# Substitutions in a minibinder against a bacterial aminotransferase

Target, a bacterial DegT/DnrJ/EryC1/StrS family aminotransferase: MIPATVETIPFVDLKAAYHRLQSEIDAAVATVLESGWYILGAEGQVFEAAFARYLGLPHVVGVASGTDAVLLALRACGVGPGDEVITVSHTAVATVAAIELCGAIPRLVDVEPDTLTLAPQALEKAITGRTKAIIPVHLYGGPADLRPILTFAEEHGLMVIEDCAQAHGARYAGRLVGTLGDAAAFSFYPTKNLGAMGDGGAVATSRADVAERLRLLRQYGWRERYISEAAGFNSRLDELQAAILRVRLLHLDAENEARRRLAVAYDEQLSGLPLTLPVVRRGDHHVYHLYAIRTARREELRVHLRERGIGTAVHYPVPVHLQPAYARLGYRRGSLPVTEGAALSLLSLPMYPDLSPDAPAIVAKAITQFFNA

Starting minibinder, 73 residues: SSSSDSPADAAQRKYYLGLFLAAVEIDSVEIAAQVLDHFRSWAERRGNTEEDRETLELMEELYQELLERQAAR

In silico complex, binder last:
Amino acid sequence: MIPATVETIPFVDLKAAYHRLQSEIDAAVATVLESGWYILGAEGQVFEAAFARYLGLPHVVGVASGTDAVLLALRACGVGPGDEVITVSHTAVATVAAIELCGAIPRLVDVEPDTLTLAPQALEKAITGRTKAIIPVHLYGGPADLRPILTFAEEHGLMVIEDCAQAHGARYAGRLVGTLGDAAAFSFYPTKNLGAMGDGGAVATSRADVAERLRLLRQYGWRERYISEAAGFNSRLDELQAAILRVRLLHLDAENEARRRLAVAYDEQLSGLPLTLPVVRRGDHHVYHLYAIRTARREELRVHLRERGIGTAVHYPVPVHLQPAYARLGYRRGSLPVTEGAALSLLSLPMYPDLSPDAPAIVAKAITQFFNA
Amino acid sequence: SSSSDSPADAAQRKYYLGLFLAAVEIDSVEIAAQVLDHFRSWAERRGNTEEDRETLELMEELYQELLERQAAR
Repeated sequence: MIPATVETIPFVDLKAAYHRLQSEIDAAVATVLESGWYILGAEGQVFEAAFARYLGLPHVVGVASGTDAVLLALRACGVGPGDEVITVSHTAVATVAAIELCGAIPRLVDVEPDTLTLAPQALEKAITGRTKAIIPVHLYGGPADLRPILTFAEEHGLMVIEDCAQAHGARYAGRLVGTLGDAAAFSFYPTKNLGAMGDGGAVATSRADVAERLRLLRQYGWRERYISEAAGFNSRLDELQAAILRVRLLHLDAENEARRRLAVAYDEQLSGLPLTLPVVRRGDHHVYHLYAIRTARREELRVHLRERGIGTAVHYPVPVHLQPAYARLGYRRGSLPVTEGAALSLLSLPMYPDLSPDAPAIVAKAITQFFNA
Repeated sequence: SSSSDSPADAAQRKYYLGLFLAAVEIDSVEIAAQVLDHFRSWAERRGNTEEDRETLELMEELYQELLERQAAR
């Protein structure tokens, strides 16, 4: 058994984020504890309003996780058993899991080779008479190409639910992601750009009818306590997490700018190496939840960096359509070739707001040494 | 006697005020009243420092203005 190495540049550092905001976070937590209200109280409502104002949308509904946000957005938009939902295989499994939890059938399509987001030209072959929705995923903090997706959805009467779990504050052609579709799902998992200190999520929408259904669905379908008008769920954003998130929301744009400065440093330092760097579509605003490179020598590079105390991760090592749990969907190796190729070559480098400004140069030096050996 | 607090107390008073102001911004009489009541209780347990009284006076003034706006509807 080989013992783990101590990372001198960790892949993520949640303790540094807490210590930077400690006074504000501790005050928020103490205030909730003093109140004795832990579920669906003042903090949840105020956070929902603050995030709605941040997005420029009228409705945000807090839920228990990013997975539940996708699930409840689908259900509130009328998707259920027997329906089909188009999404990508190159995503966190939560996107696909939520479709199946909804009772719907995922239809998986390939991605664009440069951005690794949904390829709009794949939609025509994926649509059927049962299709009700498309879920574009704003992967790694970079927007999907929403314009052609929205046009296709309008032509075919489909709902668009933006999966924004990795993209808080990203912009597509100047507009915040999560504001262009019929609903948007957000995750507040701790490592997200807007992260709680546990699980959390939200659904954002411009539609009052969708928001009303979400509020019923998240609490067992109760309009009146203990009386279910619909079959619902237990999926609420806890008051403690809402209070922490309201503090974190005040810092989101500054933290995203810090991520973008680190990404510029990586781009400059890695230019000219035999790597594929992240691509940002002209006019878009990437928020770098992750900084993912591609190389044919991914496993060798990963080991090389680990040996030098540099933390990395792979997003994602097995495409969803090739995972054992989803074999029954009937995809085979070769079905989604861009997705499959990306899974073999992707490596995520350290990227978080508190990462030293010098770390990109240190990481790039180690990568340069790898390719020069 | 002194208005000086621990850093933690000052941070928590500031947080209460921020939460109260957010409730006023969304025109929620119910949430504003709850936060005001919680702050009063918190301040009383600590002996109602001078800074607590100043903050409470501001909150009460703003709460009255919120009630007047709602009554005018």

The site was largely helical, combining small or nonpolar target residues (Ala27, Ala28, Thr31, Ala42, Val46) with charged ones (Glu34, Glu43, Arg53, Arg246). The binder met it with helices 1 and 2. All structures and changes in binding came from computation, not experiment. Each trial modified the parent sequence, meaning the best binder design at that point.

## 1. Gln12→Thr/Tyr16→Ser/Arg45→Lys

On helix 1, Gln12 grazed target Ala27, Ala30, Thr31 and Glu34, while Tyr16 rested against Thr31. Arg45, on helix 2, formed a salt bridge with target Glu34. In the prediction, these substitutions seemed to hurt binding, and they were dropped.

Lys45 preserved the bridge, but Thr12 and Ser16 only brushed target Thr31. Lost packing from the tyrosine ring was a plausible cause, although it was not tested alone.

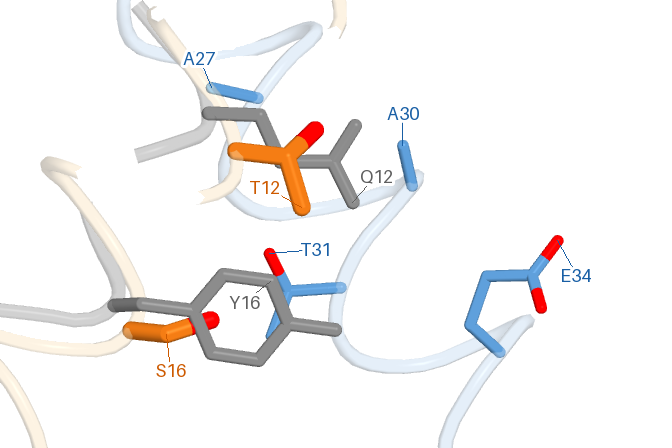
Gln12→Thr and Tyr16→Ser near target Ala27, Ala30, Thr31 and Glu34, with old side chains gray, new ones orange and target residues blue. Throughout, dashed lines are the polar contacts of just the one model drawn; the discussion ignores those that don't recur across predictions.

## 2. Gln12→Asn/Tyr15→Gln/Leu19→Arg

Gln12 was peripheral, whereas Tyr15, also on helix 1, lay against target Ala27, Ala28, Thr31, Glu43 and Arg246 and hydrogen-bonded to the last two. Leu19 contacted target Glu43 and Val46. The variant was predicted to be far less able to bind.

It could not be placed reliably on the target. Removing an aromatic ring and putting a charge beside target Val46 may both have disrupted nonpolar packing.

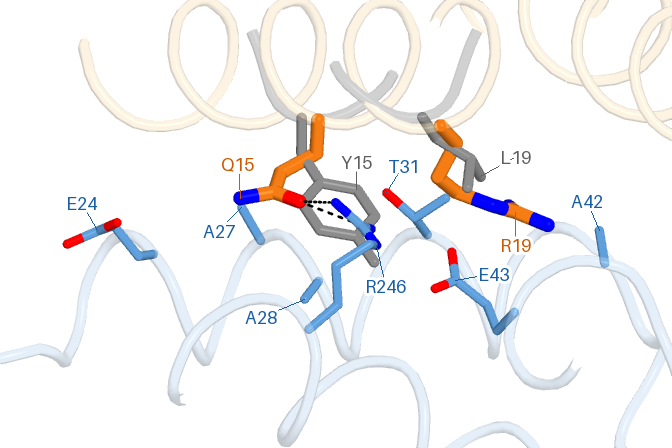
Tyr15→Gln and Leu19→Arg with target Ala27, Ala28, Thr31, Glu43 and Arg246.

## 3. Tyr16→Phe/Ala22→Met/Ile31→Leu

Tyr16 and Ala22, on helix 1, met target Thr31 and Val46, respectively. Ile31, on helix 2, sat against target Ala42 and Gln45. The predicted outcome was a large loss of affinity.

No dependable complex emerged. Methionine may have been too large for the space beside target Val46, or leucine's different branching may have fitted poorly at binder position 31.

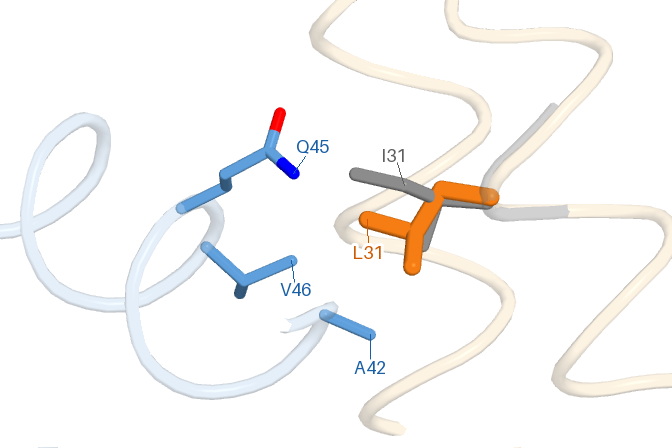
Ile31→Leu, overlaid on the parent's pose, with target Ala42, Gln45 and Val46.

## 4. Ile26→Val/Ile31→Leu/Gln34→Phe

Ile26, on helix 1, lightly touched target Ala49. On helix 2, Ile31 packed against target Ala42 and Gln45, and Gln34 skimmed Ala42. The change was computed to hurt binding severely.

The binding arrangement was again uncertain. Leu31 was shared with the previous trial, which cast suspicion on it, but the bulky Phe34 could also have been responsible.

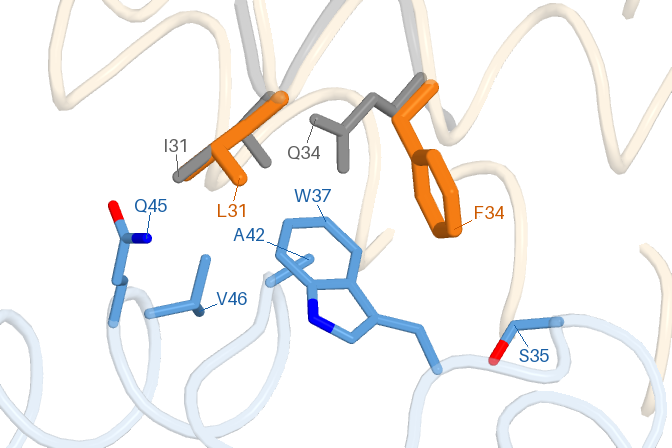
Ile31→Leu and Gln34→Phe with target Ser35, Trp37, Ala42, Gln45 and Val46.

## 5. Ala22→Val/Glu25→Arg/Gln34→Arg

Ala22 adjoined target Val46, Glu25 on helix 1 formed a salt bridge with target Arg53, and Gln34 just reached target Ala42. As modelled, this set appeared to weaken binding greatly.

No contacts could be assigned with confidence. Reversing the charge at position 25 probably turned attraction to target Arg53 into repulsion, and the branched Val22 may have added crowding.

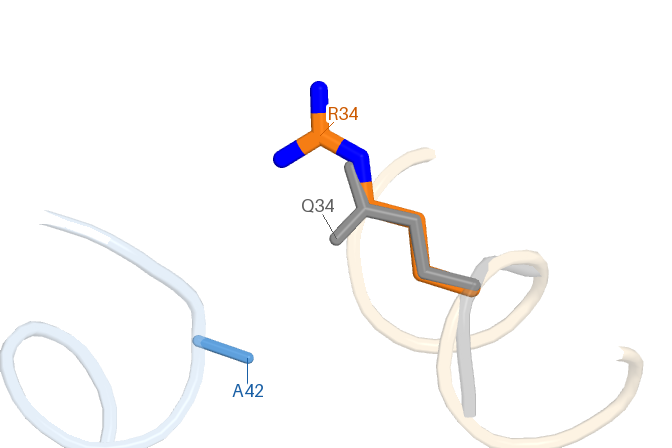
Gln34→Arg, overlaid on the parent's pose, with target Ala42.

## 6. Tyr15→Arg/Leu19→Phe/Arg45→His

Tyr15 hydrogen-bonded to target Glu43 and Arg246, Leu19 lay against target Glu43 and Val46, and Arg45 paired with target Glu34. The substitutions were expected to leave the binder much less able to bind.

The variant had no well-defined position on the target. Arg15 would have brought positive charge near target Arg246, and Phe19 might not have fitted the space that leucine filled.

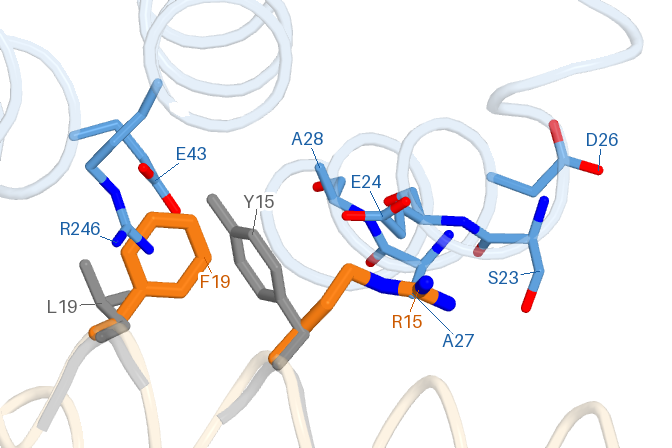
Tyr15→Arg and Leu19→Phe, overlaid on the parent's pose, with target Ala27, Ala28, Glu43 and Arg246.

## 7. Ala22→Gly/Ile31→Asp/Asp37→Asn

Ala22 contacted target Val46, and Ile31 contacted target Ala42 and Gln45. Asp37, on helix 2, had no consistent partner. The prediction was essentially no change in affinity, so the parent sequence was retained.

Gly22 only grazed target Val46, Asp31 still met target Ala42, and Asn37 stayed unengaged. Binder Ile26 gained packing against target Gln45, perhaps compensating. Position 31 thus did not strictly require a hydrophobic residue, suggesting that any earlier penalty from leucine concerned shape.

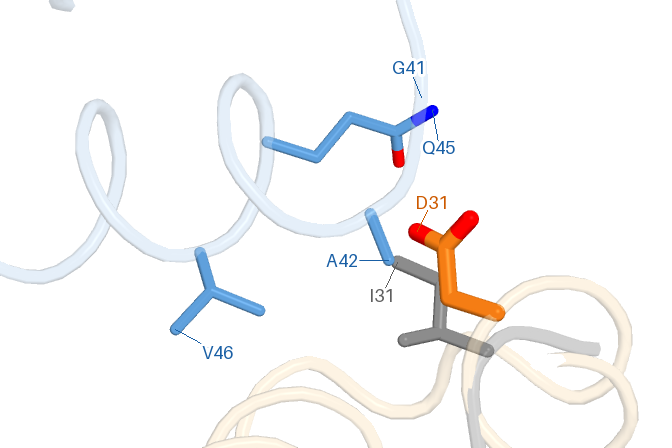
Ile31→Asp with target Gly41, Ala42, Gln45 and Val46.

## 8. Tyr15→Met/Ala23→Asp/Arg45→Met

Tyr15 supplied packing and hydrogen bonds to target Glu43 and Arg246, Ala23 on helix 1 brushed target Val46, and Arg45 bridged to target Glu34. The change sharply reduced predicted binding.

No trustworthy bound structure was obtained. Methionine could replace neither the hydrogen bonds nor the salt bridge, and Asp23 would have put a charge near a nonpolar surface. Any of these might have contributed.

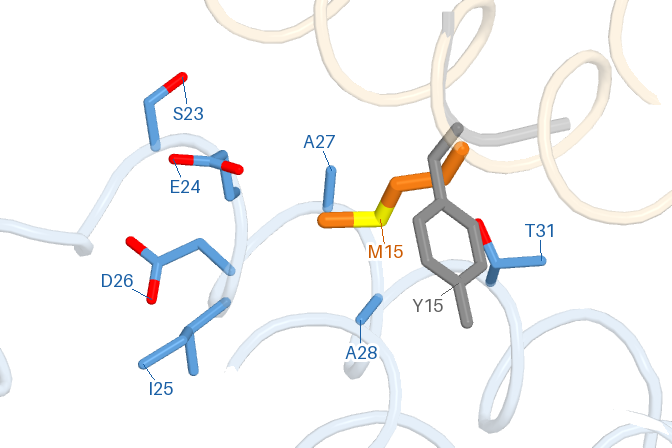
Tyr15→Met, overlaid on the parent's pose, with target Ala27, Ala28 and Thr31.

## 9. Tyr15→His/Gly18→Ser/Gln34→Arg

Tyr15 spanned the target surface from Ala27, Ala28 and Thr31 to Glu43 and Arg246. Gly18, on helix 1, and Gln34 made only glancing contact with target Arg246 and Ala42, respectively. In the prediction, this combination seemed to help binding, and it became the parent sequence.

His15 kept both hydrogen bonds and the packing against target Ala27, Ala28 and Thr31. Unlike glutamine, arginine or methionine, it shared tyrosine's pairing of an aromatic ring with hydrogen-bonding ability. Ser18 added a hydrogen bond to target Arg246, Arg34 settled against Trp37 in a target loop, and binder Leu19 gained contact with target Ala42. The benefit could not be assigned to one substitution, but Arg34 now looked an unlikely cause of the loss in trial 5.

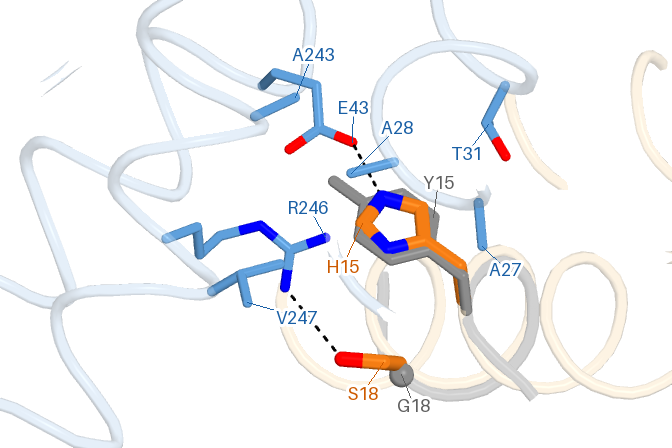
Tyr15→His and Gly18→Ser with target Ala27, Ala28, Thr31, Glu43 and Arg246.

## 10. Leu19→Pro/Glu25→Asp/Arg34→Val

Leu19 now nestled among target Ala42, Glu43, Val46 and Arg246. Glu25 paired with target Arg53, and Arg34 lay on target Trp37. The variant was predicted to be far less able to bind than the new parent sequence.

Its placement was unresolved. Proline, which lacks a backbone amide hydrogen, probably distorted helix 1, while the shorter Asp25 and Val34 may have failed to reach their partners.

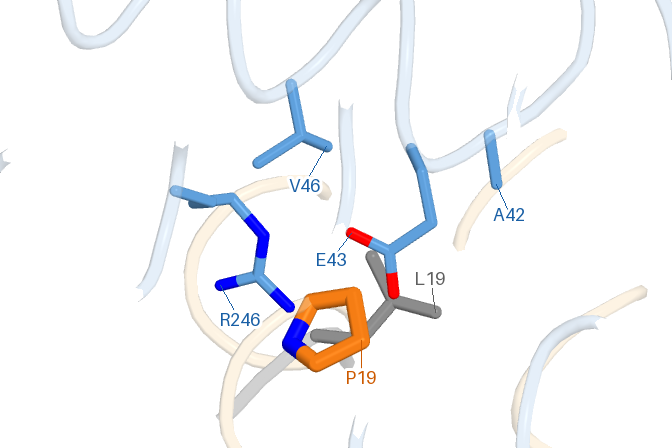
Leu19→Pro, overlaid on the parent's pose, with target Ala42, Glu43, Val46 and Arg246.

## 11. Ala23→Gly/His38→Phe/Arg45→Val

Ala23 skimmed target Val46, His38 on helix 2 rested on target Ser35, and Arg45 bridged to target Glu34. The predicted outcome was about the same affinity, and the substitutions were not kept.

Gly23 remained marginal, Phe38 contacted both target Ser35 and Trp37, and Val45 made no lasting contact. Either the lost salt bridge mattered little or the added aromatic packing offset it.

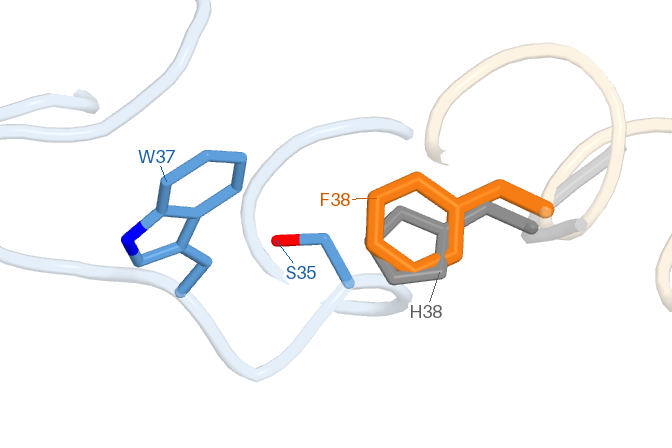
His38→Phe with target Ser35 and Trp37.

## 12. Tyr16→Arg/Ala22→Gly/His38→Met

Tyr16, Ala22 and His38 packed against target Thr31, Val46 and Ser35, respectively. The change was computed to help binding and was carried forward as the parent sequence.

Arg16 maintained the packing on target Thr31 and formed a salt bridge with target Glu34, while binder Arg45 lost its own. Met38 still met target Ser35, and Gly22 had little contact with target Val46. Arg16 was a plausible, though unisolated, source of the gain, since it offered reach and charge that serine had lacked in trial 1.

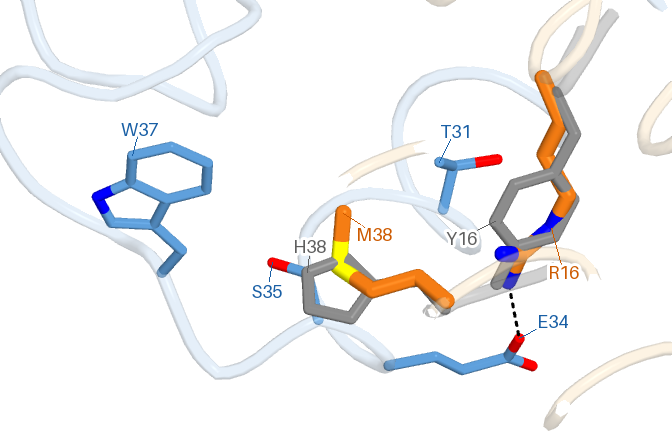
His38→Met and Tyr16→Arg with target Thr31, Glu34, Ser35 and Trp37.

## 13. Ser18→Asp/Arg34→Lys/Val35→Asp

Ser18 hydrogen-bonded to target Arg246, Arg34 contacted target Trp37, and Val35 on helix 2 grazed target Ala42. As modelled, these substitutions appeared to impair binding severely, and they were discarded.

No reliable complex was available to explain the loss. Asp18 could in principle have paired with target Arg246, but may have fitted poorly. Alternatively, Asp35 may have disturbed nonpolar packing, or lysine may have covered target Trp37 less well than arginine's flat guanidinium group.

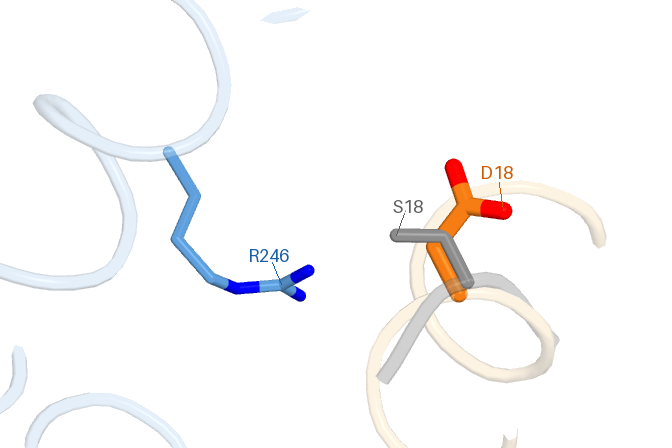
Ser18→Asp, overlaid on the parent's pose, with target Arg246.

## Final design and target preferences

The best design came from trial 12 and was predicted to bind far better than the starting sequence. It carried Tyr15→His/Tyr16→Arg/Gly18→Ser/Ala22→Gly/Gln34→Arg/His38→Met.

Final sequence: SSSSDSPADAAQRKHRLSLFLGAVEIDSVEIAARVLDMFRSWAERRGNTEEDRETLELMEELYQELLERQAAR

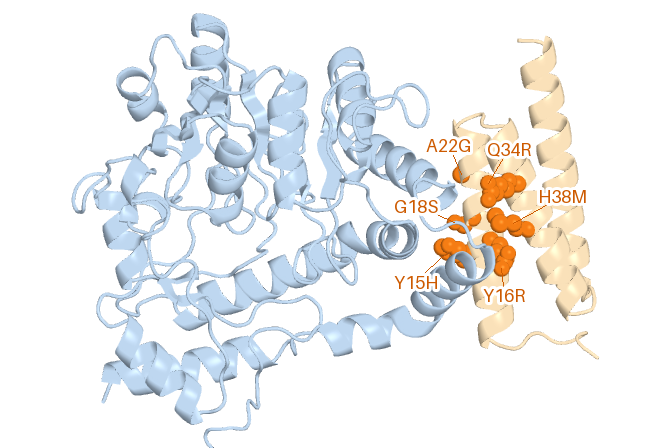
The final complex, with the target pale blue, the binder pale orange and side chains that differ from the start as orange spheres.

The predictions favored an interface carried mainly by helix 1. Position 15 suited a hydrogen-bonding aromatic ring facing target Glu43 and Arg246, and position 16 a long, positive side chain reaching target Thr31 and Glu34. The best design also had a small hydroxyl group at 18 for target Arg246, leucine at 19 and a very small residue at 22 beside target Val46, and glutamate at 25 for target Arg53. On helix 2, it placed Ile31 against target Ala42 and Gln45, Arg34 against target Trp37 and Met38 against target Ser35. The salt bridge from position 45 appeared dispensable.

Because substitutions came in groups, the features to avoid were inferred. The predictions disfavored variants with a nonaromatic residue at 15, arginine, phenylalanine or proline at 19, added bulk at 22, a positive charge at 25, leucine at 31, or aspartate at 18, 23 or 35.